The surface we are concerned with belongs to an ASCH domain-containing protein from Bacteroidota. It brings together a helical stretch bearing a phenylalanine and a tryptophan, strands with aliphatic and charged side chains, and a loop that presents a tyrosine. The binder that covered it was a nanobody of 117 residues.

The target sequence was: MNILKIVIKGEYFDQIAAKTKKFEYRETSPFWQSRLYDNLGKKRSYDKIEFINGYNKNARRMEVKYEGFNKKGELYHIFLGEILSVTK

The starting nanobody was: EVQLVESGGGLVQPGRSLTLSCAASGFIFRRLDMGWYRQAPGKQRELVAAIIAGEPTYADSVKGRFTISRDNAKNSIYLQMNSLRPEDTALYYCAANDMLVDDKEYWGQGTQVTVSS

All the structures and outcomes here came from computation, and none was measured in an experiment. Residues are numbered sequentially along each chain, without an antibody numbering scheme. Each mutant was built from, and compared with, the best design so far, which I'll call the baseline.

We begin with Glu55→Asp/Asn97→Leu. The binder's Glu55, in CDR2, formed a salt bridge with target Lys5, and its Asn97, in CDR3, rested against target Phe31. When the pair was introduced, predicted binding weakened. No reliable pose emerged, so neither substitution could be singled out.

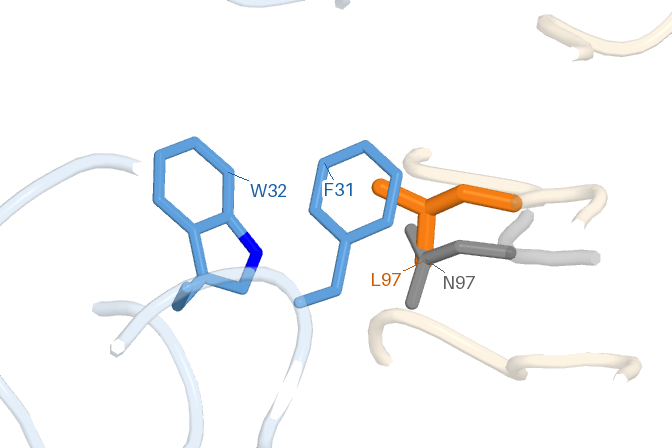
Asn97→Leu is shown near target Phe31 and Trp32, with the old side chain gray, the new one orange and the target's residues blue. These views use one predicted model apiece and draw its polar contacts as dashes; only those that persist from model to model count as bonds in the text.

Met99→Phe changed a CDR3 residue that nestled among target Ile6, Val7, Phe31 and Trp32, with backbone hydrogen bonds to target Arg26 and Tyr55. The result was a far looser predicted binder than the baseline, with no dependable placement. A rigid ring probably could not follow a space that suited flexible methionine.

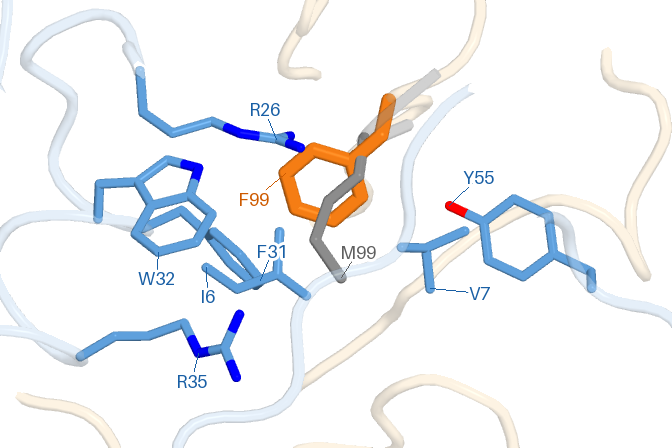
Met99→Phe is shown among target Ile6, Val7, Phe31 and Trp32.

Next door, Asp98→Trp replaced a residue that only grazed target Tyr55. This mutant's predicted affinity sank below the baseline. Its pose was uncertain, but a large hydrophobic ring may have been ill suited to a position at the fringe of the interface.

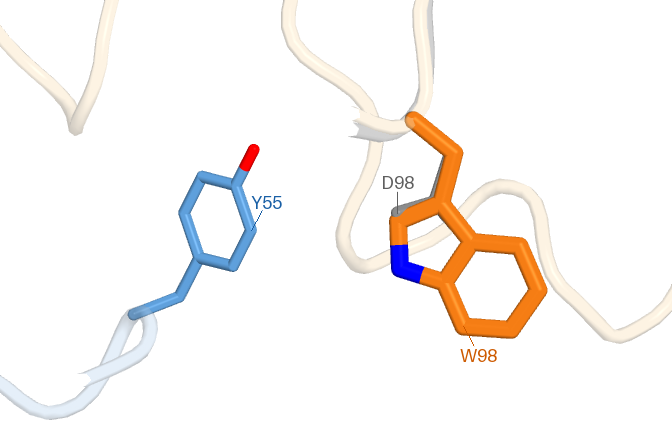
Asp98→Trp is shown beside target Tyr55.

Further along CDR3 came Asp103→Tyr. The aspartate made a salt bridge with target Arg26, and both leaned on and hydrogen-bonded to target Trp32. Relative to the baseline, the substitution sharply lowered computed affinity. The complex could not be placed with confidence, perhaps because tyrosine was too bulky for that corner.

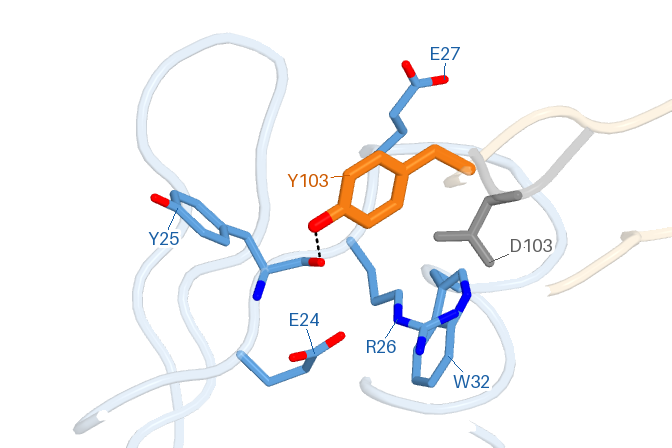
Asp103→Tyr is shown with target Arg26, Glu27 and Trp32.

Arg30→Ser/Glu55→Asp altered a CDR1 residue with no lasting target contact and shortened the acid paired with target Lys5. The prediction here was essentially no change in affinity, and the baseline stayed. Ser30 made no steady contact either, and Asp55 kept the salt bridge, although binder Asp33 stopped packing against target Tyr55. Apparently either acid could reach the lysine.

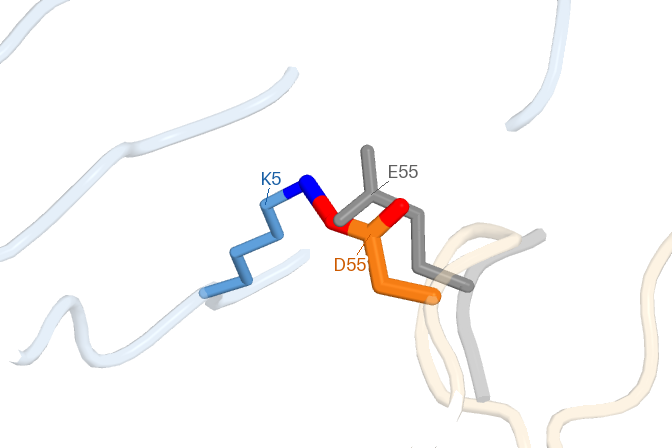
Glu55→Asp is shown opposite target Lys5.

Asp98→Val returned to the CDR3 aspartate that brushed target Tyr55. With valine introduced, modelled binding was weakened, and no clear pose remained. Two hydrophobic residues of very different sizes had now fared poorly there, suggesting that polarity or loop shape mattered more than bulk.

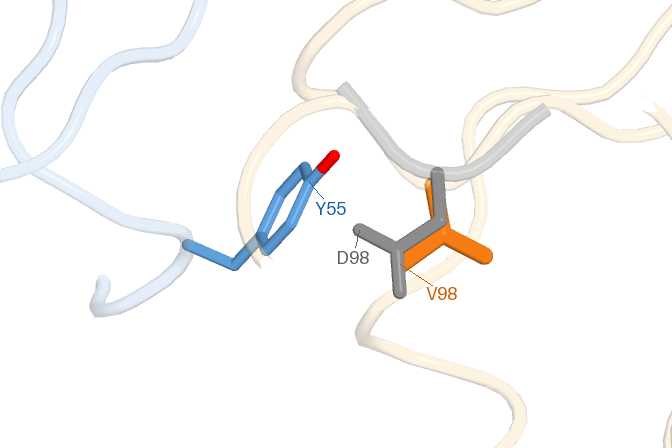
Asp98→Val is shown next to target Tyr55.

In CDR2, Ala53→Ile enlarged a side chain that scarcely reached the target's Val7 and Ile52. The resulting nanobody was predicted to bind more tightly and became the baseline. Ile53 packed against target Lys5 and Val7, while binder Asp33 lost its packing with target Tyr55. The added carbons plausibly filled a gap above the target's strands, meeting the valine and the aliphatic stem of the lysine.

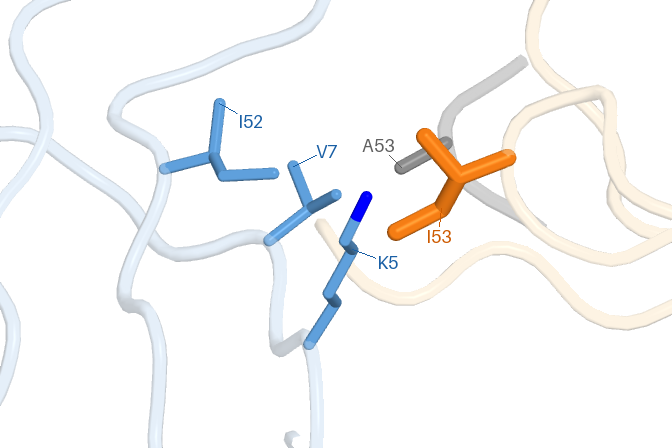
Ala53→Ile is shown against the target's Lys5, Val7 and Ile52.

On that background came Asn97→Leu/Met99→Glu. Both old residues touched target Phe31, and the methionine also lay against target Ile6, Val7 and Trp32. The mutant's expected affinity fell far below the baseline, without a trustworthy pose. Burying a charge among those nonpolar groups would likely be costly, though Leu97 may have contributed.

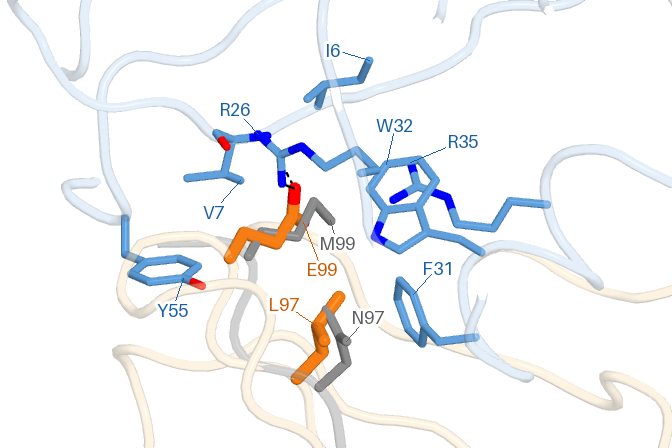
Asn97→Leu/Met99→Glu is shown with target Ile6, Val7, Phe31 and Trp32.

Asp33→Gly/Leu100→Ala trimmed two side chains. Asp33, in CDR1, lay against target Phe31, while Leu100, in CDR3, covered target Val7, Ile8, Lys9 and Tyr55. Against the baseline, the pair greatly lowered predicted affinity and left the pose unresolved. Lost packing was a reasonable explanation, but the cost could not be divided between the two sites.

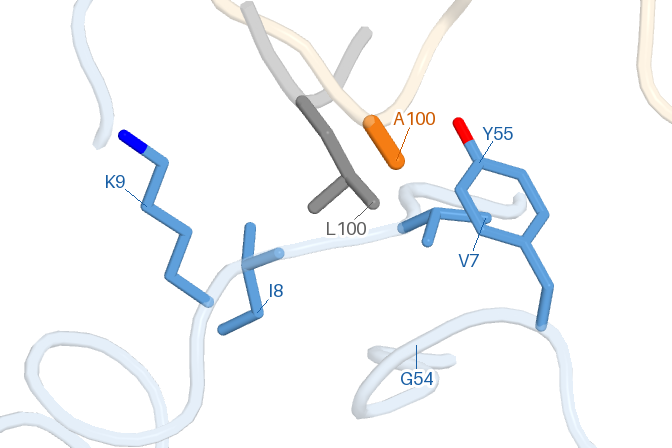
Leu100→Ala is shown with target Val7, Ile8, Lys9 and Tyr55.

Asp98→Asn exchanged the acid skimming target Tyr55 for its amide. The forecast was a gain in affinity, and Asn98 was carried forward. It still hardly met the tyrosine, although binder Asp33 regained its packing there. Residue 98's own contacts did not explain the gain; perhaps the loop benefited from shedding a charge while keeping a small polar group.

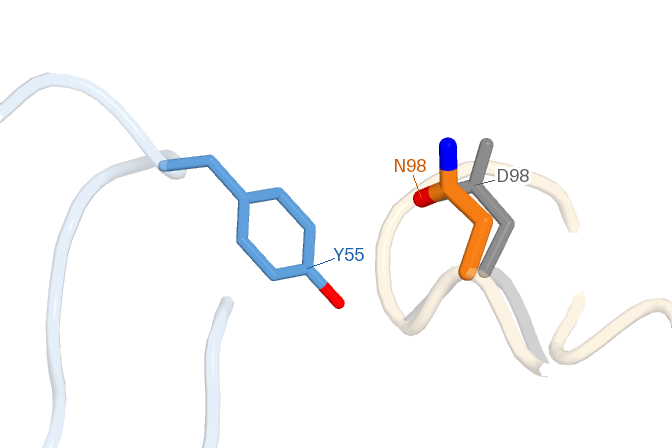
Asp98→Asn is shown alongside target Tyr55.

Then came Arg31→Leu/Asp102→Pro. Arg31, in CDR1, rested on target Tyr55, and Asp102, in CDR3, made glancing contact with target Glu27. When both substitutions entered the baseline, predicted binding improved, and both were kept. Each new residue touched the same partner only lightly. Binder Asp103, however, lost its salt bridge to target Arg26 and its contacts with target Trp32, and gained a backbone hydrogen bond to target Glu27, bringing two negative charges close. Proline may have reshaped the loop, but neither substitution was tested alone.

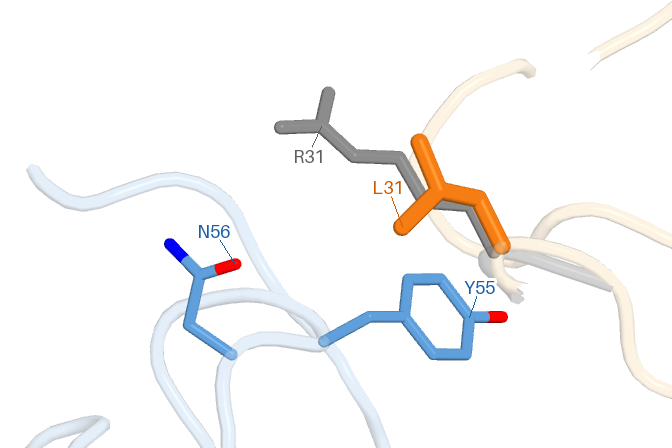
Arg31→Leu is shown near target Tyr55 and Asn56.

Leu100→Pro replaced the leucine spanning target Val7, Ile8, Lys9 and Tyr55. This gave a much looser computed binder than the baseline, with no settled pose. Proline presumably gave up much of that nonpolar contact, and may also have distorted the backbone beside binder Met99.

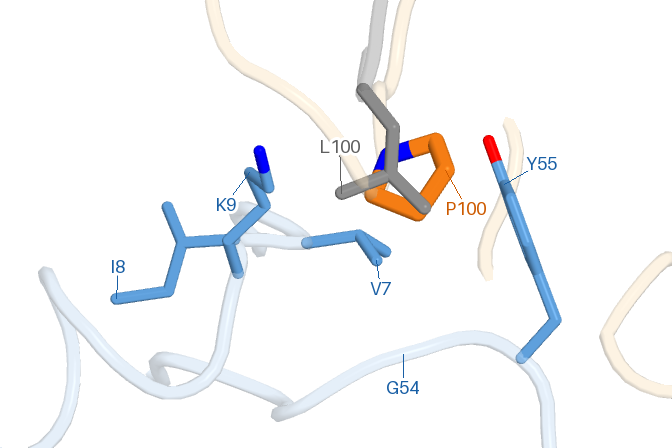
Leu100→Pro is shown among target Val7, Ile8, Lys9 and Tyr55.

Ile52→Glu concerned the binder's own Ile52, in CDR2, which sat against Phe31 and Arg35 of the target's helix. This mutant's modelled affinity dropped far below the baseline, and its contacts could not be assigned reliably. You might expect glutamate to pair with the arginine, but nonpolar packing beside the phenylalanine seemed to matter more.

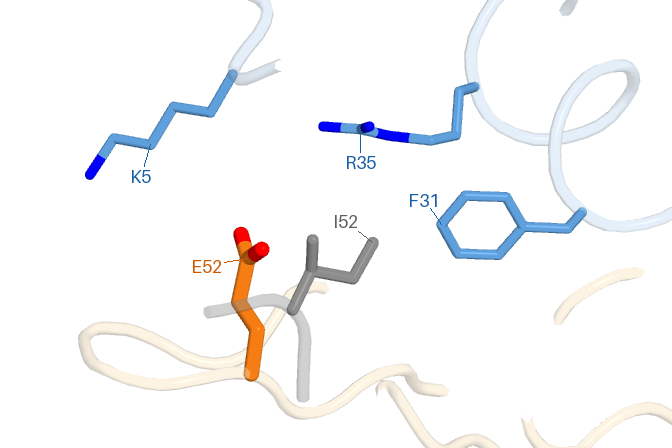
Ile52→Glu is laid onto the earlier design's pose, near target Lys5, Phe31 and Arg35.

In Leu31→Ile/Ile53→Tyr, the outgoing leucine grazed target Tyr55, and the outgoing isoleucine packed against the target's Lys5, Val7 and Ile52. Compared with the baseline, the pair lowered predicted affinity. Yet Tyr53 reached the target's Val7, Ile52, Tyr55 and Arg61, hydrogen-bonding to that arginine and to the backbone of target Asn56, and binder Leu32 now met target Tyr55. Meanwhile, position 53 lost target Lys5, Ile31 had no stable contact, and binder Asp103 lost its bond to target Glu27. Those losses may have outweighed the additions, so a wider reach was no guarantee of a better design.

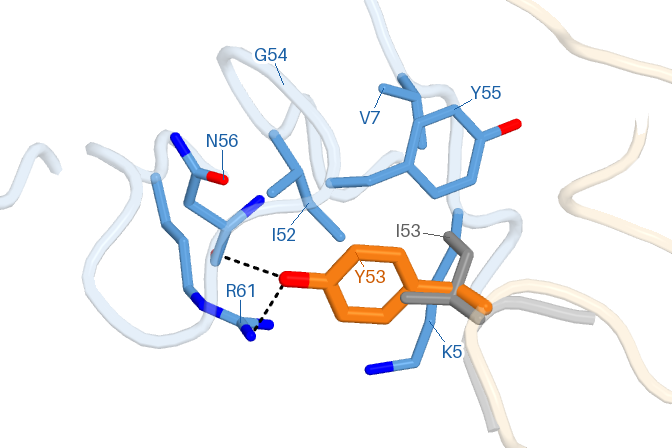
Ile53→Tyr is shown with the target's Lys5, Val7, Ile52, Tyr55, Asn56 and Arg61.

Met99→Tyr/Leu100→Asp changed the adjacent CDR3 residues that together covered target Ile6 through Lys9, Phe31, Trp32 and Tyr55. The prediction was a large loss of affinity, and no convincing pose was found. A bulky ring in methionine's place and a charge on leucine's patch could each have been responsible.

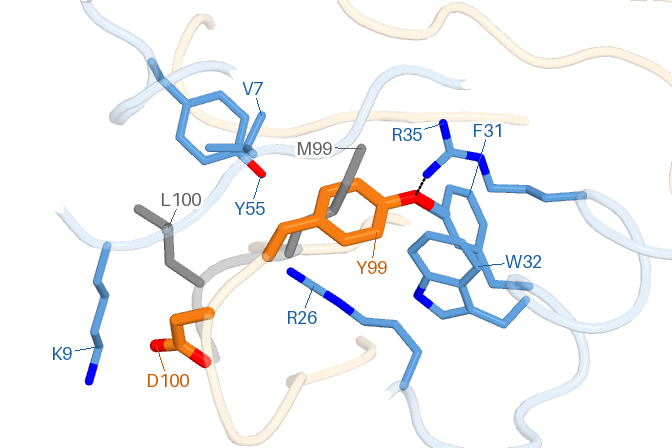
Met99→Tyr/Leu100→Asp is shown with target Val7, Lys9, Phe31, Trp32 and Tyr55.

Leu31→Val/Asp103→Asn replaced the leucine lightly touching target Tyr55 and the aspartate held near target Glu27 by a backbone hydrogen bond. When these were introduced, computed binding improved, making this mutant the baseline. Val31 packed against the tyrosine, Asn103 kept the backbone bond, and binder Glu105 gained a hydrogen bond to target Ser29. Better packing and relief of charge repulsion were both plausible causes, and could not be separated.

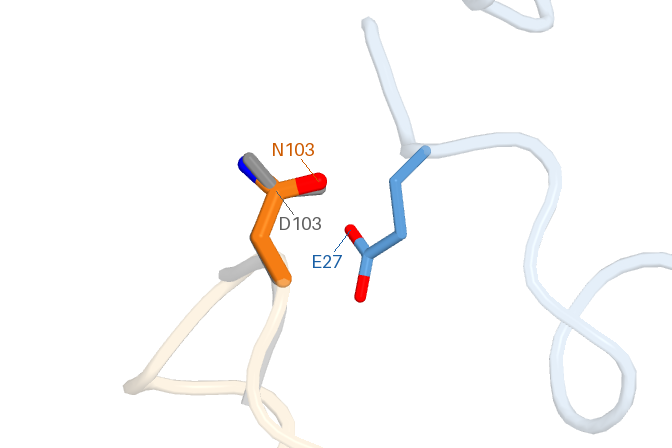
Asp103→Asn is shown beside target Glu27.

Met99→Phe was then tried on this newer background, where methionine still lay among target Ile6, Val7, Phe31 and Trp32. The resulting binder was predicted to be far looser than the baseline and again lacked a reliable pose. The intervening substitutions had apparently made the site no more welcoming to a ring.

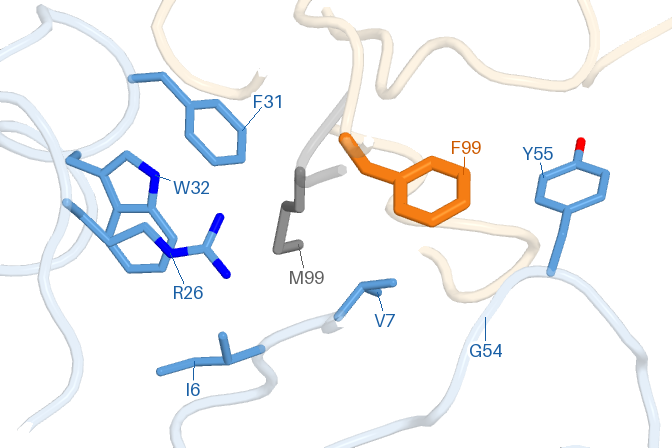
Met99→Phe is shown with target Ile6, Val7, Arg26, Phe31, Trp32 and Tyr55.

Glu105→Asn altered a CDR3 residue that touched and hydrogen-bonded to target Ser29, and also bonded to the backbone of target Phe31. The mutant's predicted affinity fell below the baseline. Asn105 merely brushed target Glu27, Ser29 and Phe31. The shorter, neutral side chain probably could not reach the start of the helix, where exposed backbone amides commonly welcome a carboxylate.

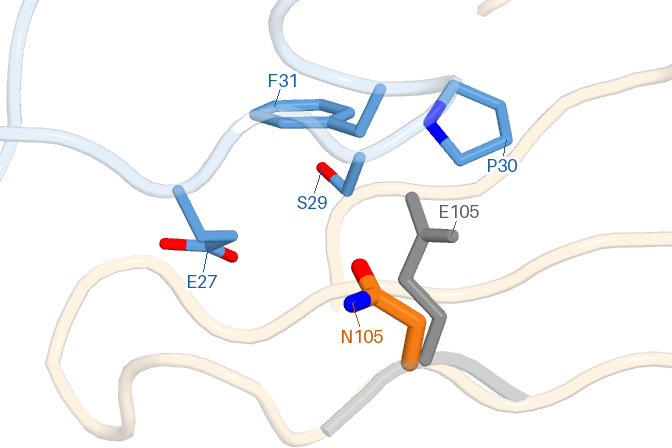
Glu105→Asn is shown near target Glu27, Ser29, Pro30 and Phe31.

The best design overall therefore carried Arg31→Val/Ala53→Ile/Asp98→Asn/Asp102→Pro/Asp103→Asn. It had a confidently modelled interface and was predicted to bind far better than the starting nanobody.

Its sequence was: EVQLVESGGGLVQPGRSLTLSCAASGFIFRVLDMGWYRQAPGKQRELVAAIIIGEPTYADSVKGRFTISRDNAKNSIYLQMNSLRPEDTALYYCAANNMLVPNKEYWGQGTQVTVSS

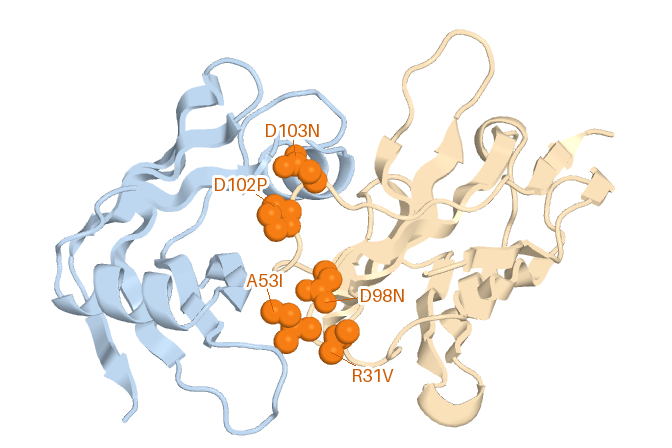
The whole final complex is shown with the target pale blue, the binder pale orange and the side chains that differ from the start as orange spheres.

So what did this target want from a binder? The predictions favored an aliphatic core: flexible Met99 between the target's strand and aromatic helix residues, Leu100 across target Val7 to Lys9, binder Ile52 against the helix, and Ile53 over the strands. Around it, they favored Glu105 at the start of the helix, and accepted either acid at binder position 55, facing target Lys5. Small, neutral, polar asparagine was preferred at binder position 98. The binder's Val31, Pro102 and Asn103 were favored too, as was keeping Asn97 and Asp33, though only on evidence from paired substitutions.

The predictions argued against aromatic rings at binder positions 99 and 103, and possibly 53, against hydrophobic residues at 98, and against proline at 100. They also disfavored mutants that trimmed the nonpolar core or put an acid into it, even with a target arginine or lysine close by.